# Editing a minibinder against a PadR family regulator

The starting design is a helical minibinder of 94 residues that lays its fourth helix across the target, a PadR family transcriptional regulator from Actinomycetota. All structures and binding outcomes here are computed predictions, not measurements.

Target sequence: MSSESWPTEWLKGILPLCVLSIVVEGETHGYAIAQALEKYGIPNVKGGTLYPLLNRLEQEGLVETRWAKGPSGPGRKLYMPTKRGRAWFEENTSRWREFAFTTNALLRRNTKGNNK

Starting design: DEEALEEAKRILAEKRSELFEYAESSESEELRSLVREGLRALESARSAREFARALRELEFSLSDMGGENKEEAWDLGSFLYDPFGEMIRRYEEQ

Folding the sequences together gives this model.
């Protein structure tokens, strides 16, 4: 496995679903989301990418937010899933799995290797 | 553009003391230095595009911090970015 980022074009389409998959597990915050993404093979996601994406999810009603007290200073923004966000996550995960199955089948049409 | 810059600087002025207090409460000299230099760059911006660029540079530096202060820097970045997210999207690099 490479520690390098995936192609930008691939990430652009799927990152919202990936981020939402982390948020639907429970209340979280930006740093924790970035760490989870890295743990699952999507490293080096910066705040400049993550925060606009999270803001968009909030605007679309898929997550909700609140400010909480942090260790010091102005606090920490927390993200929580909404009912609509959980439904969107379930539907789009199902559609993604179908898309991945279809594209994998296409990509393997002319290969007769070890994939048994 | 001039109206966007004036609004951004007004918002920054409202947030300045909280940003400064947050940074001063940190044990990290690196964090304090980043915030100090970042605020100077933001306050000296002459256009909305310059402001957005300075903000992105500060956020990048905060999210690139390593070591024990990484989480603290992310929290600060979140606080800083939240009121300017619409502006940054509007003036995104081409």
């Amino acid at each position: 496995m490479s520690s390098e980022s995936w192609p930008t074009e691939w990430l652009k389409g799927i990152l919202p679903l990936c981020v939402l998959s982390i948020v639907v597990e429970g209340e979280t915050h930006g740093y924790a989301i970035a760490q989870a993404l890295e743990k699952y093979g999507i490293p080096n996601v910066k705040g400049g990418t993550l925060y606009p994406l999270l803001n968009r999810l909030e605007q679309e009603g898929l997550v909700e937010t609140r400010w909480a007290k942090g260790p010091s200073g102005p606090g920490r923004k927390l993200y929580m899933p909404t009912k609509r966000g959980r439904a969107w996550f379930e539907e789009n995960t199902s559609r993604w799995r179908e898309f991945a199955f279809t594209t994998n089948a296409l990509l393997r049409r002319n290969t007769k290797g070890n994939n048994k | 553009d001039e109206e966007a810059l004036e609004e951004a600087k007004r918002i920054l002025a409202e947030k300045r003391s909280e940003l400064f207090e947050y940074a001063e409460s940190s044990e990290s000299e690196e964090l304090r230095s980043l915030v100090r230099e970042g605020l100077r760059a933001l306050e000296s911006a002459r256009s909305a595009r310059e402001f957005a660029r300075a903000l992105r540079e500060l956020e990048f530096s905060l999210s690139d911090m390593g070591g024990e202060n990484k989480e603290e820097a992310w929290d600060l970045g979140s606080f800083l970015y939240d009121p300017f997210g619409e502006m940054i999207r509007r003036y995104e690099e081409q």

On binder helix 4, Trp74 nestles among target residues including Tyr31, Ala34, Leu50 and Tyr51. Binder Glu71 and Asp75 form salt bridges with target Arg76, and binder Asp82 pairs with target Lys77. Helix 3 meets the target around Gly47, while helix 1 reaches the target loop containing Pro74.

Each step edits the reference, meaning the best binder so far, and is compared with it.

## 1. What does Leu34 to Val do?

Binder Leu34, in helix 2, has no lasting contact with the target. Predicted binding is essentially unchanged, and the edit is not kept. Valine makes no lasting contact either, so a smaller hydrophobic side chain seems tolerated here.

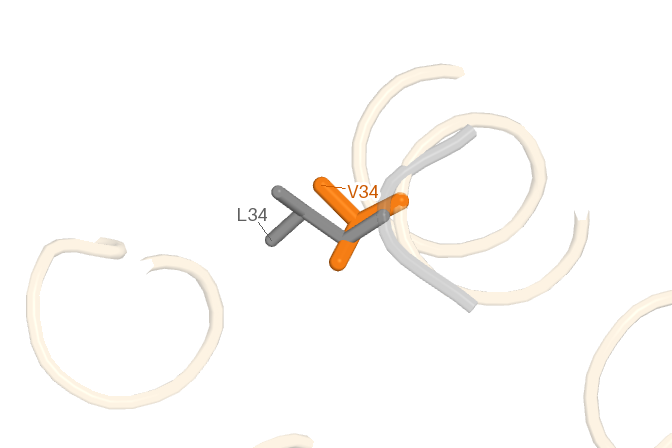
Leu34 to Val, with the old side chain gray and the new one orange; target residues, blue in other close-ups, are too distant to appear. Each close-up shows one of several predicted models, with close polar atoms joined by dashes; the discussion ignores those that don't recur across predictions.

## 2. How does Glu59 to Arg fare?

Binder Glu59, in helix 3, rests against target Gly47 and hydrogen-bonds to the backbone of Gly47 and Gly48. Predicted affinity is lower, so glutamate stays. Arginine only grazes target Gly48 and Tyr51, probably because it cannot accept hydrogen bonds from backbone NH groups as a carboxylate can.

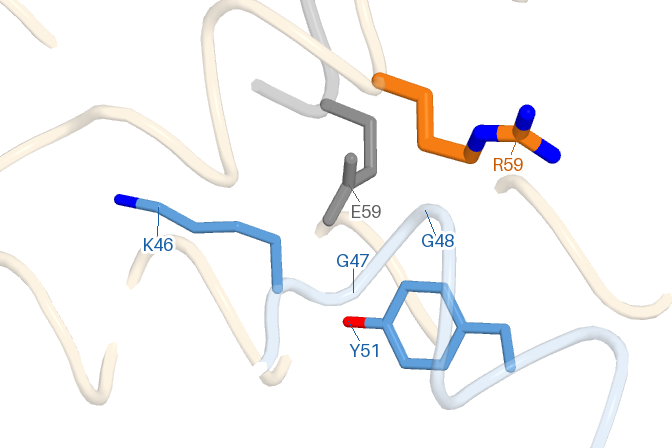
Glu59 to Arg, with target Lys46, Gly47, Gly48 and Tyr51.

## 3. What happens with Trp74 to Ile and Glu86 to Tyr?

Binder Trp74 covers the target patch around Tyr31, Ala34 and Tyr51, while Glu86 in helix 5 hydrogen-bonds to target Gln59. Predicted binding is greatly reduced, and both edits are dropped. The variant cannot be placed reliably on the target. Isoleucine may be too small to replace the broad indole ring, but neither edit is tested alone.

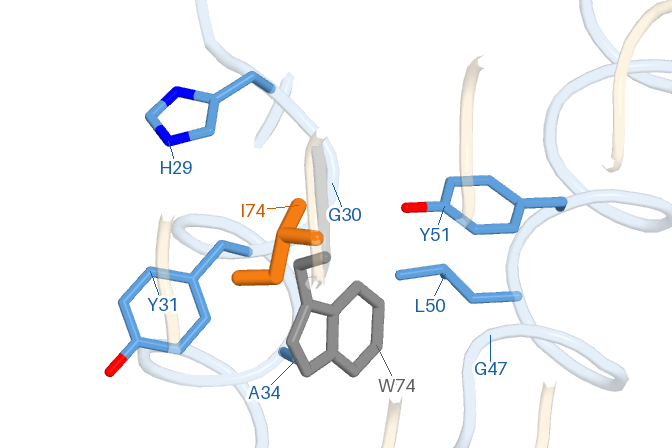
Trp74 to Ile, overlaid on the reference pose, with target residues including Tyr31, Ala34, Leu50 and Tyr51.

## 4. What follows from Glu72 to Arg?

Binder Glu72, in helix 4, just brushes target Ser72. Predicted affinity is higher, and this variant becomes the reference. Arginine makes no persistent target contact, and binder Asp75 loses its packing against target Arg76, so the contacts do not explain the gain.

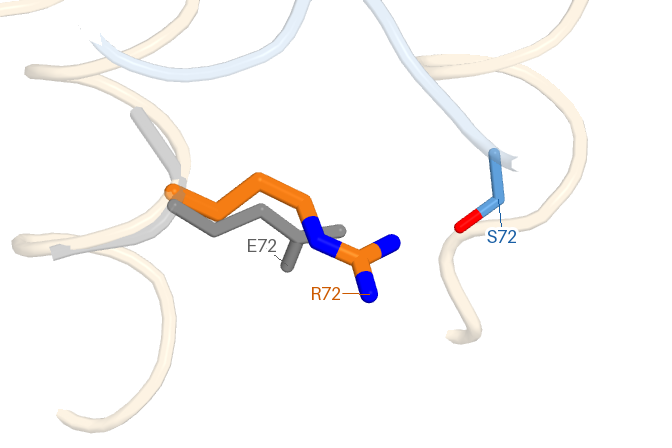
Binder Glu72 to Arg, with target Ser72.

## 5. What does Glu71 to Pro do?

Binder Glu71, early in helix 4, lies against target Tyr31 and pairs with target Arg76. Predicted affinity is far lower, and the reference stands. No dependable bound arrangement emerges. Proline removes both the negative charge and a backbone NH, so the lost salt bridge and a disturbed helix may each contribute.

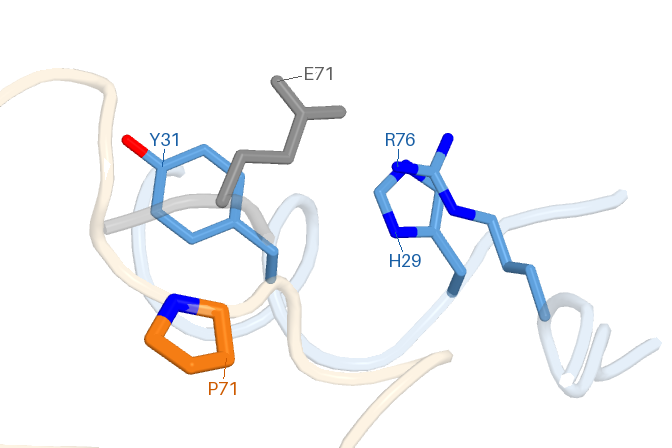
Glu71 to Pro, overlaid on the reference pose, with target His29, Tyr31 and Arg76.

## 6. How do Glu71 to Leu and Leu76 to Phe fare together?

On binder helix 4, Glu71 contacts target Tyr31 and Arg76, while Leu76 skims target Pro74. The pair sharply reduces predicted binding and is discarded. The modelled complex is too uncertain to show new contacts. Leucine's inability to form a salt bridge could matter, as could phenylalanine's bulk.

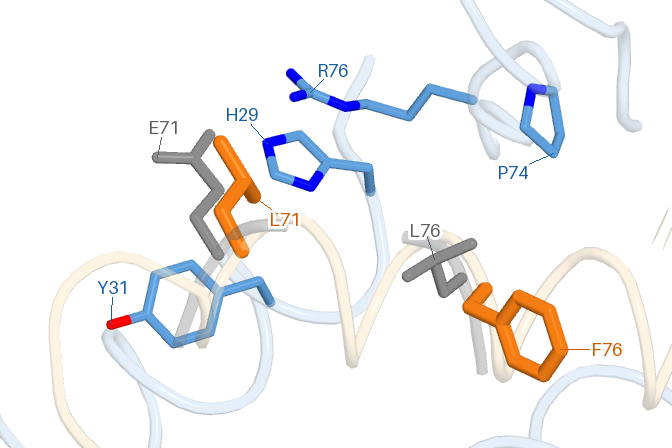
Glu71 to Leu and Leu76 to Phe, with target His29, Tyr31, Pro74 and Arg76.

## 7. What happens with Glu71 to Gly?

This edit removes the binder side chain that reaches target Tyr31 and Arg76. Predicted binding is reduced, so Glu71 remains. Glycine keeps only a faint contact with Tyr31. The missing salt bridge and packing are likely causes, and glycine's flexibility may also loosen the helix.

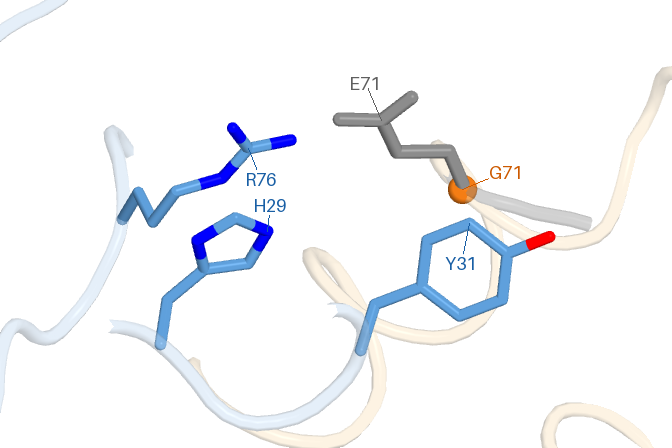
Glu71 to Gly, with target His29, Tyr31 and Arg76.

## 8. What comes of Tyr22 to Pro with Phe79 to Tyr?

Binder Tyr22, in helix 1, leans on target Gly73 and Pro74, and Phe79, in helix 4, meets target Trp67 and Pro74. Predicted affinity is lower, and neither edit is kept.

Tyr79 preserves the phenylalanine's contacts, but Pro22 hardly reaches Pro74. Binder Glu59 and Ser78 also lose interactions with target Tyr51, and binder Asp82 loses packing against target Lys77. Proline may distort helix 1 and shift the interface, though the added hydroxyl at position 79 could share the blame.

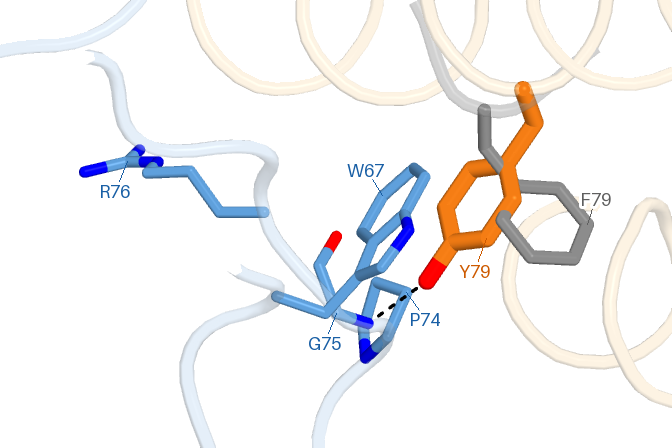
Phe79 to Tyr, with target Trp67, Pro74, Gly75 and Arg76.

## 9. How does Gly77 to Leu fare?

Binder Gly77, in helix 4, makes only glancing contact with target Tyr51. Predicted binding is improved, and Leu77 joins Arg72 in the reference.

Leucine settles against Tyr51, and binder Tyr81 gains contact with target Gly48. Binder Glu59 gives up its packing against target Gly47 and Tyr51 and its hydrogen bond to Gly48. Covering the aromatic ring, perhaps helped by leucine's greater helix propensity, probably outweighs those losses.

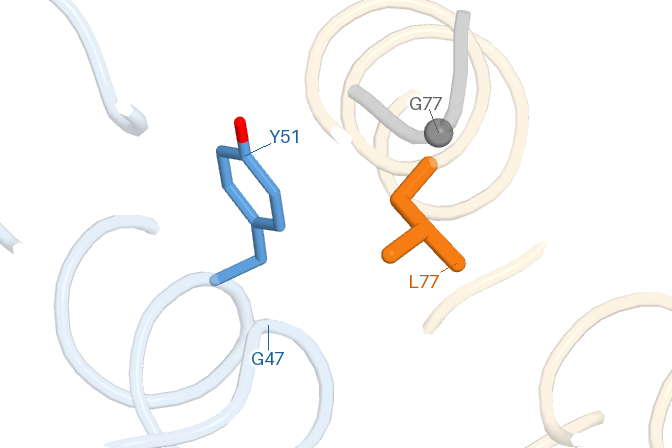
Gly77 to Leu, with target Gly47 and Tyr51.

## 10. What does Glu71 to Pro do in this reference?

Binder Glu71 still touches target Tyr31 and pairs with target Arg76. Predicted affinity is again much lower, and the edit is rejected. This time proline is modelled against Tyr31, with no salt bridge, which suggests that touching the ring is not enough.

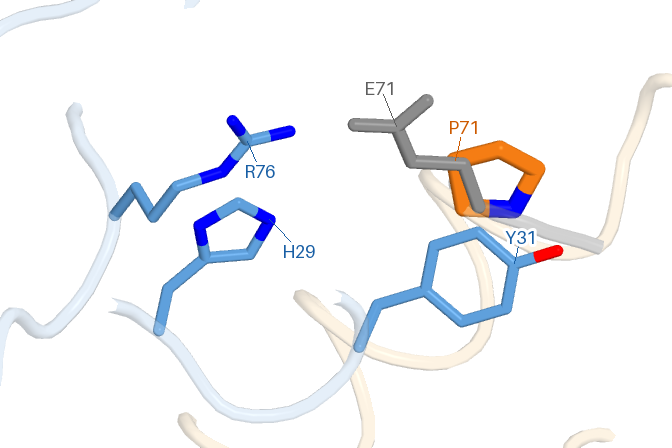
Glu71 to Pro, beside target His29, Tyr31 and Arg76.

## 11. What follows from Tyr22 to Val?

Binder Tyr22 lies along target Gly73 and Pro74. Predicted binding holds roughly level, and the reference keeps tyrosine. Valine contacts Pro74 alone, so a modest nonpolar contact appears sufficient at this loop.

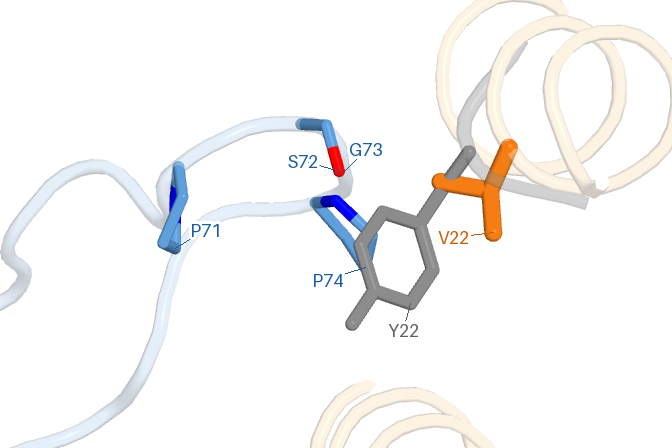
Tyr22 to Val, with target Pro71, Ser72, Gly73 and Pro74.

## 12. What happens with Glu18 to Gln?

Binder Glu18, in helix 1, touches target Pro74. Predicted affinity is about the same, so the reference stays. The similarly sized glutamine keeps that contact, which apparently does not depend on charge.

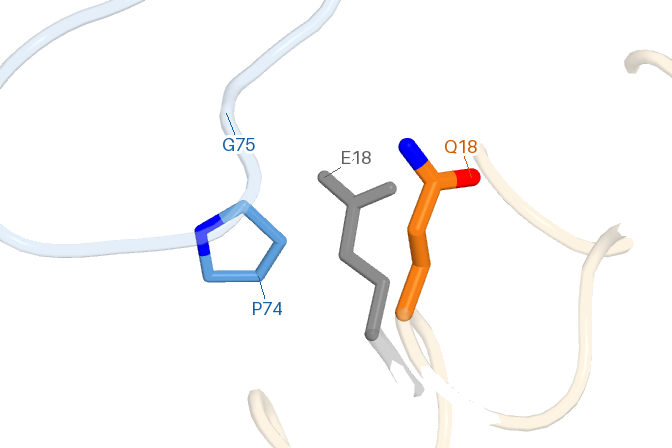
Glu18 to Gln, with target Pro74 and Gly75.

## 13. How do Ser17 to Ala and Ser63 to Asp fare together?

Neither binder serine, in helices 1 and 3 respectively, contacts the target consistently. Together the edits give higher predicted affinity, and both enter the reference.

Ala17 still has no regular partner. Asp63 sits against target Lys46 and Gly47 and hydrogen-bonds to the backbone of Gly47 and Gly48, while binder Glu59 gains contact with Gly48. These glycines begin a target helix, where exposed NH groups suit a carboxylate. Such capping is a plausible cause, but alanine may also stabilize helix 1, and the two effects are not separated.

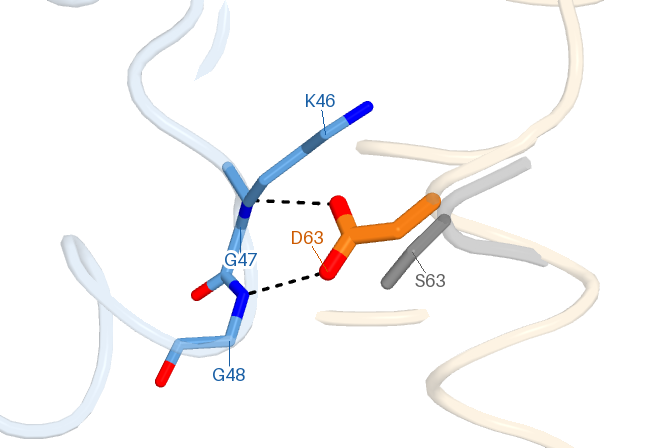
Ser63 to Asp, with target Lys46, Gly47 and Gly48.

## 14. What comes of Tyr22 to Arg with Glu71 to Asp?

Binder Tyr22 contacts target Gly73 and Pro74, and binder Glu71 contacts target Tyr31 and Arg76. Predicted binding is greatly reduced, and the pair is dropped.

Arg22 touches Pro74 and hydrogen-bonds to the backbone of target Gly75. Asp71 retains both the Tyr31 contact and the salt bridge, while binder Glu59 loses contact with target Gly48. These changes hardly explain so large a fall. Aspartate's shorter reach might strain the fit, but Arg22 could equally be responsible.

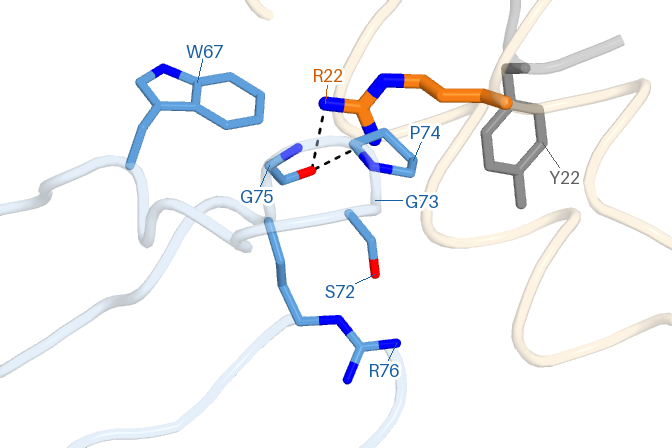
Tyr22 to Arg, with target residues including Gly73, Pro74, Gly75 and Arg76.

## 15. What happens with Val35 to Ala and Glu71 to Pro?

Binder Val35, in helix 2, has no lasting target contact, whereas Glu71 engages target Tyr31 and Arg76. Predicted affinity is lower, leaving the reference as it is.

Ala35 gains no contact, and Pro71 touches Tyr31 without a salt bridge. Binder Arg89 also comes near target Arg56, a potentially repulsive pairing. The loss fits the earlier proline results, though alanine's part is unclear.

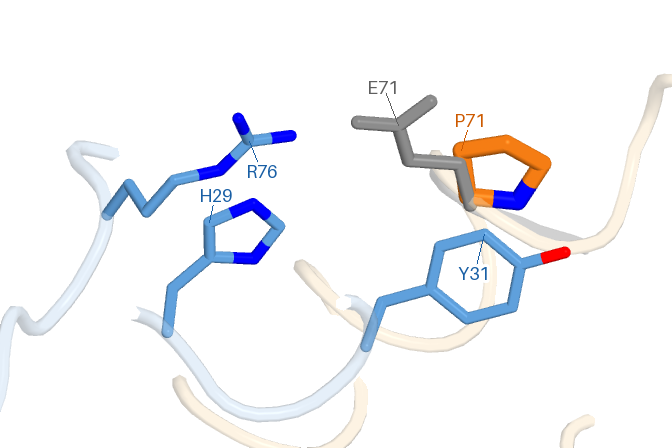
Glu71 to Pro, shown with target His29, Tyr31 and Arg76.

## 16. What does Gly85 to Arg do?

Binder Gly85, in helix 5, has no regular partner on the target. Predicted binding is reduced, so glycine stays. Arginine reaches target Asn55 and forms a salt bridge with target Glu58, but also approaches target Lys77. Repulsion between those positive charges may outweigh the new contacts.

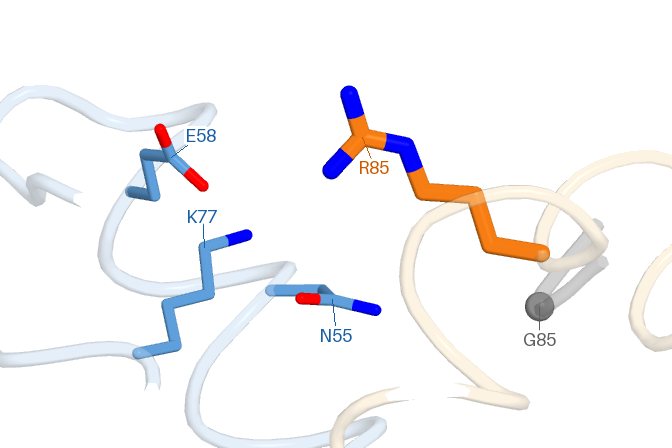
Gly85 to Arg, with target Asn55, Glu58 and Lys77.

## 17. How does Glu71 to Lys fare?

Binder Glu71 rests on target Tyr31 with its carboxylate paired to target Arg76. With lysine, predicted affinity is far lower, and the edit is not kept. Lysine still touches Tyr31 but puts a positive charge beside Arg76, and binder Trp74 loses contact with target Val45. Exchanging attraction for repulsion is the likely cause.

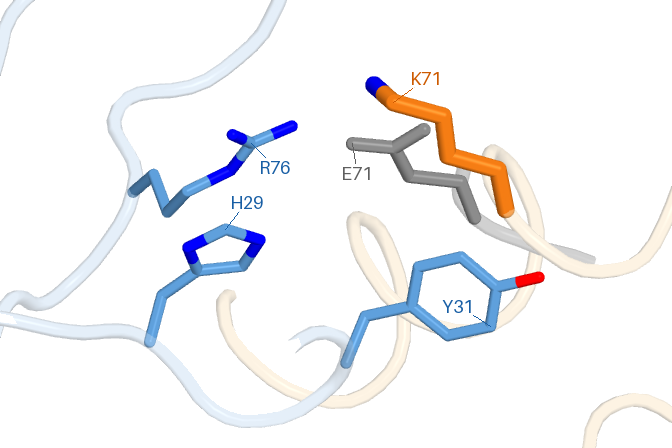
Glu71 to Lys, with target His29, Tyr31 and Arg76.

## The final design and what the target wants

The best design is the reference from step 13, carrying Ser17 to Ala, Ser63 to Asp, Glu72 to Arg and Gly77 to Leu. Its predicted affinity is far higher than the starting design's, and its interface is modelled with confidence. In this model, binder Arg72 touches and hydrogen-bonds to target Ser72, a contact that is not steady in step 4.

Final design: DEEALEEAKRILAEKRAELFEYAESSESEELRSLVREGLRALESARSAREFARALRELEFSLDDMGGENKERAWDLLSFLYDPFGEMIRRYEEQ

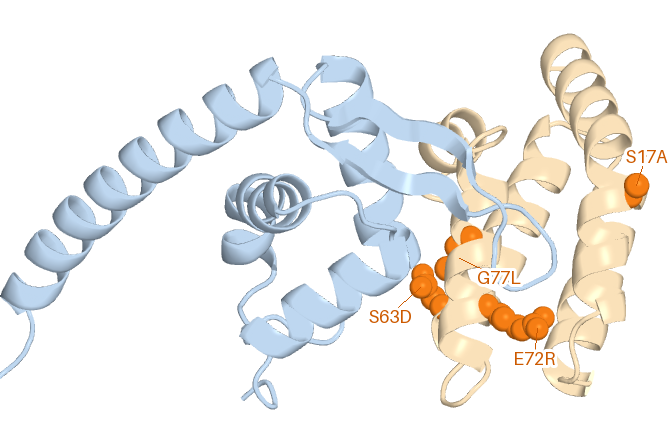
The whole final complex, with the target pale blue, the binder pale orange and side chains that differ from the start as orange spheres.

The predictions favor a binder whose helix 4 carries the interface, with a large aromatic at position 74 amid target Tyr31, Ala34, Leu50 and Tyr51, although Trp74 is only replaced alongside another edit. They also favor a hydrophobic side chain such as leucine at 77, joining binder Ser78 and Tyr81 around target Tyr51.

Acidic side chains complete the modelled fit. Glutamate at binder position 71, facing target Arg76, is the best-supported preference, since every variant replacing it has lower predicted affinity. Binder Asp75 and Asp82, neither of them edited, pair with target Arg76 and Lys77. Binder Asp63, favored together with Ala17, meets the backbone of target Gly47 and Gly48.

At binder position 72, the predictions prefer arginine to glutamate, and at 22 either tyrosine or valine serves against target Pro74. They argue against positive charges at binder positions 59, 71 and 85, and against proline in the interface helices, most clearly at 71.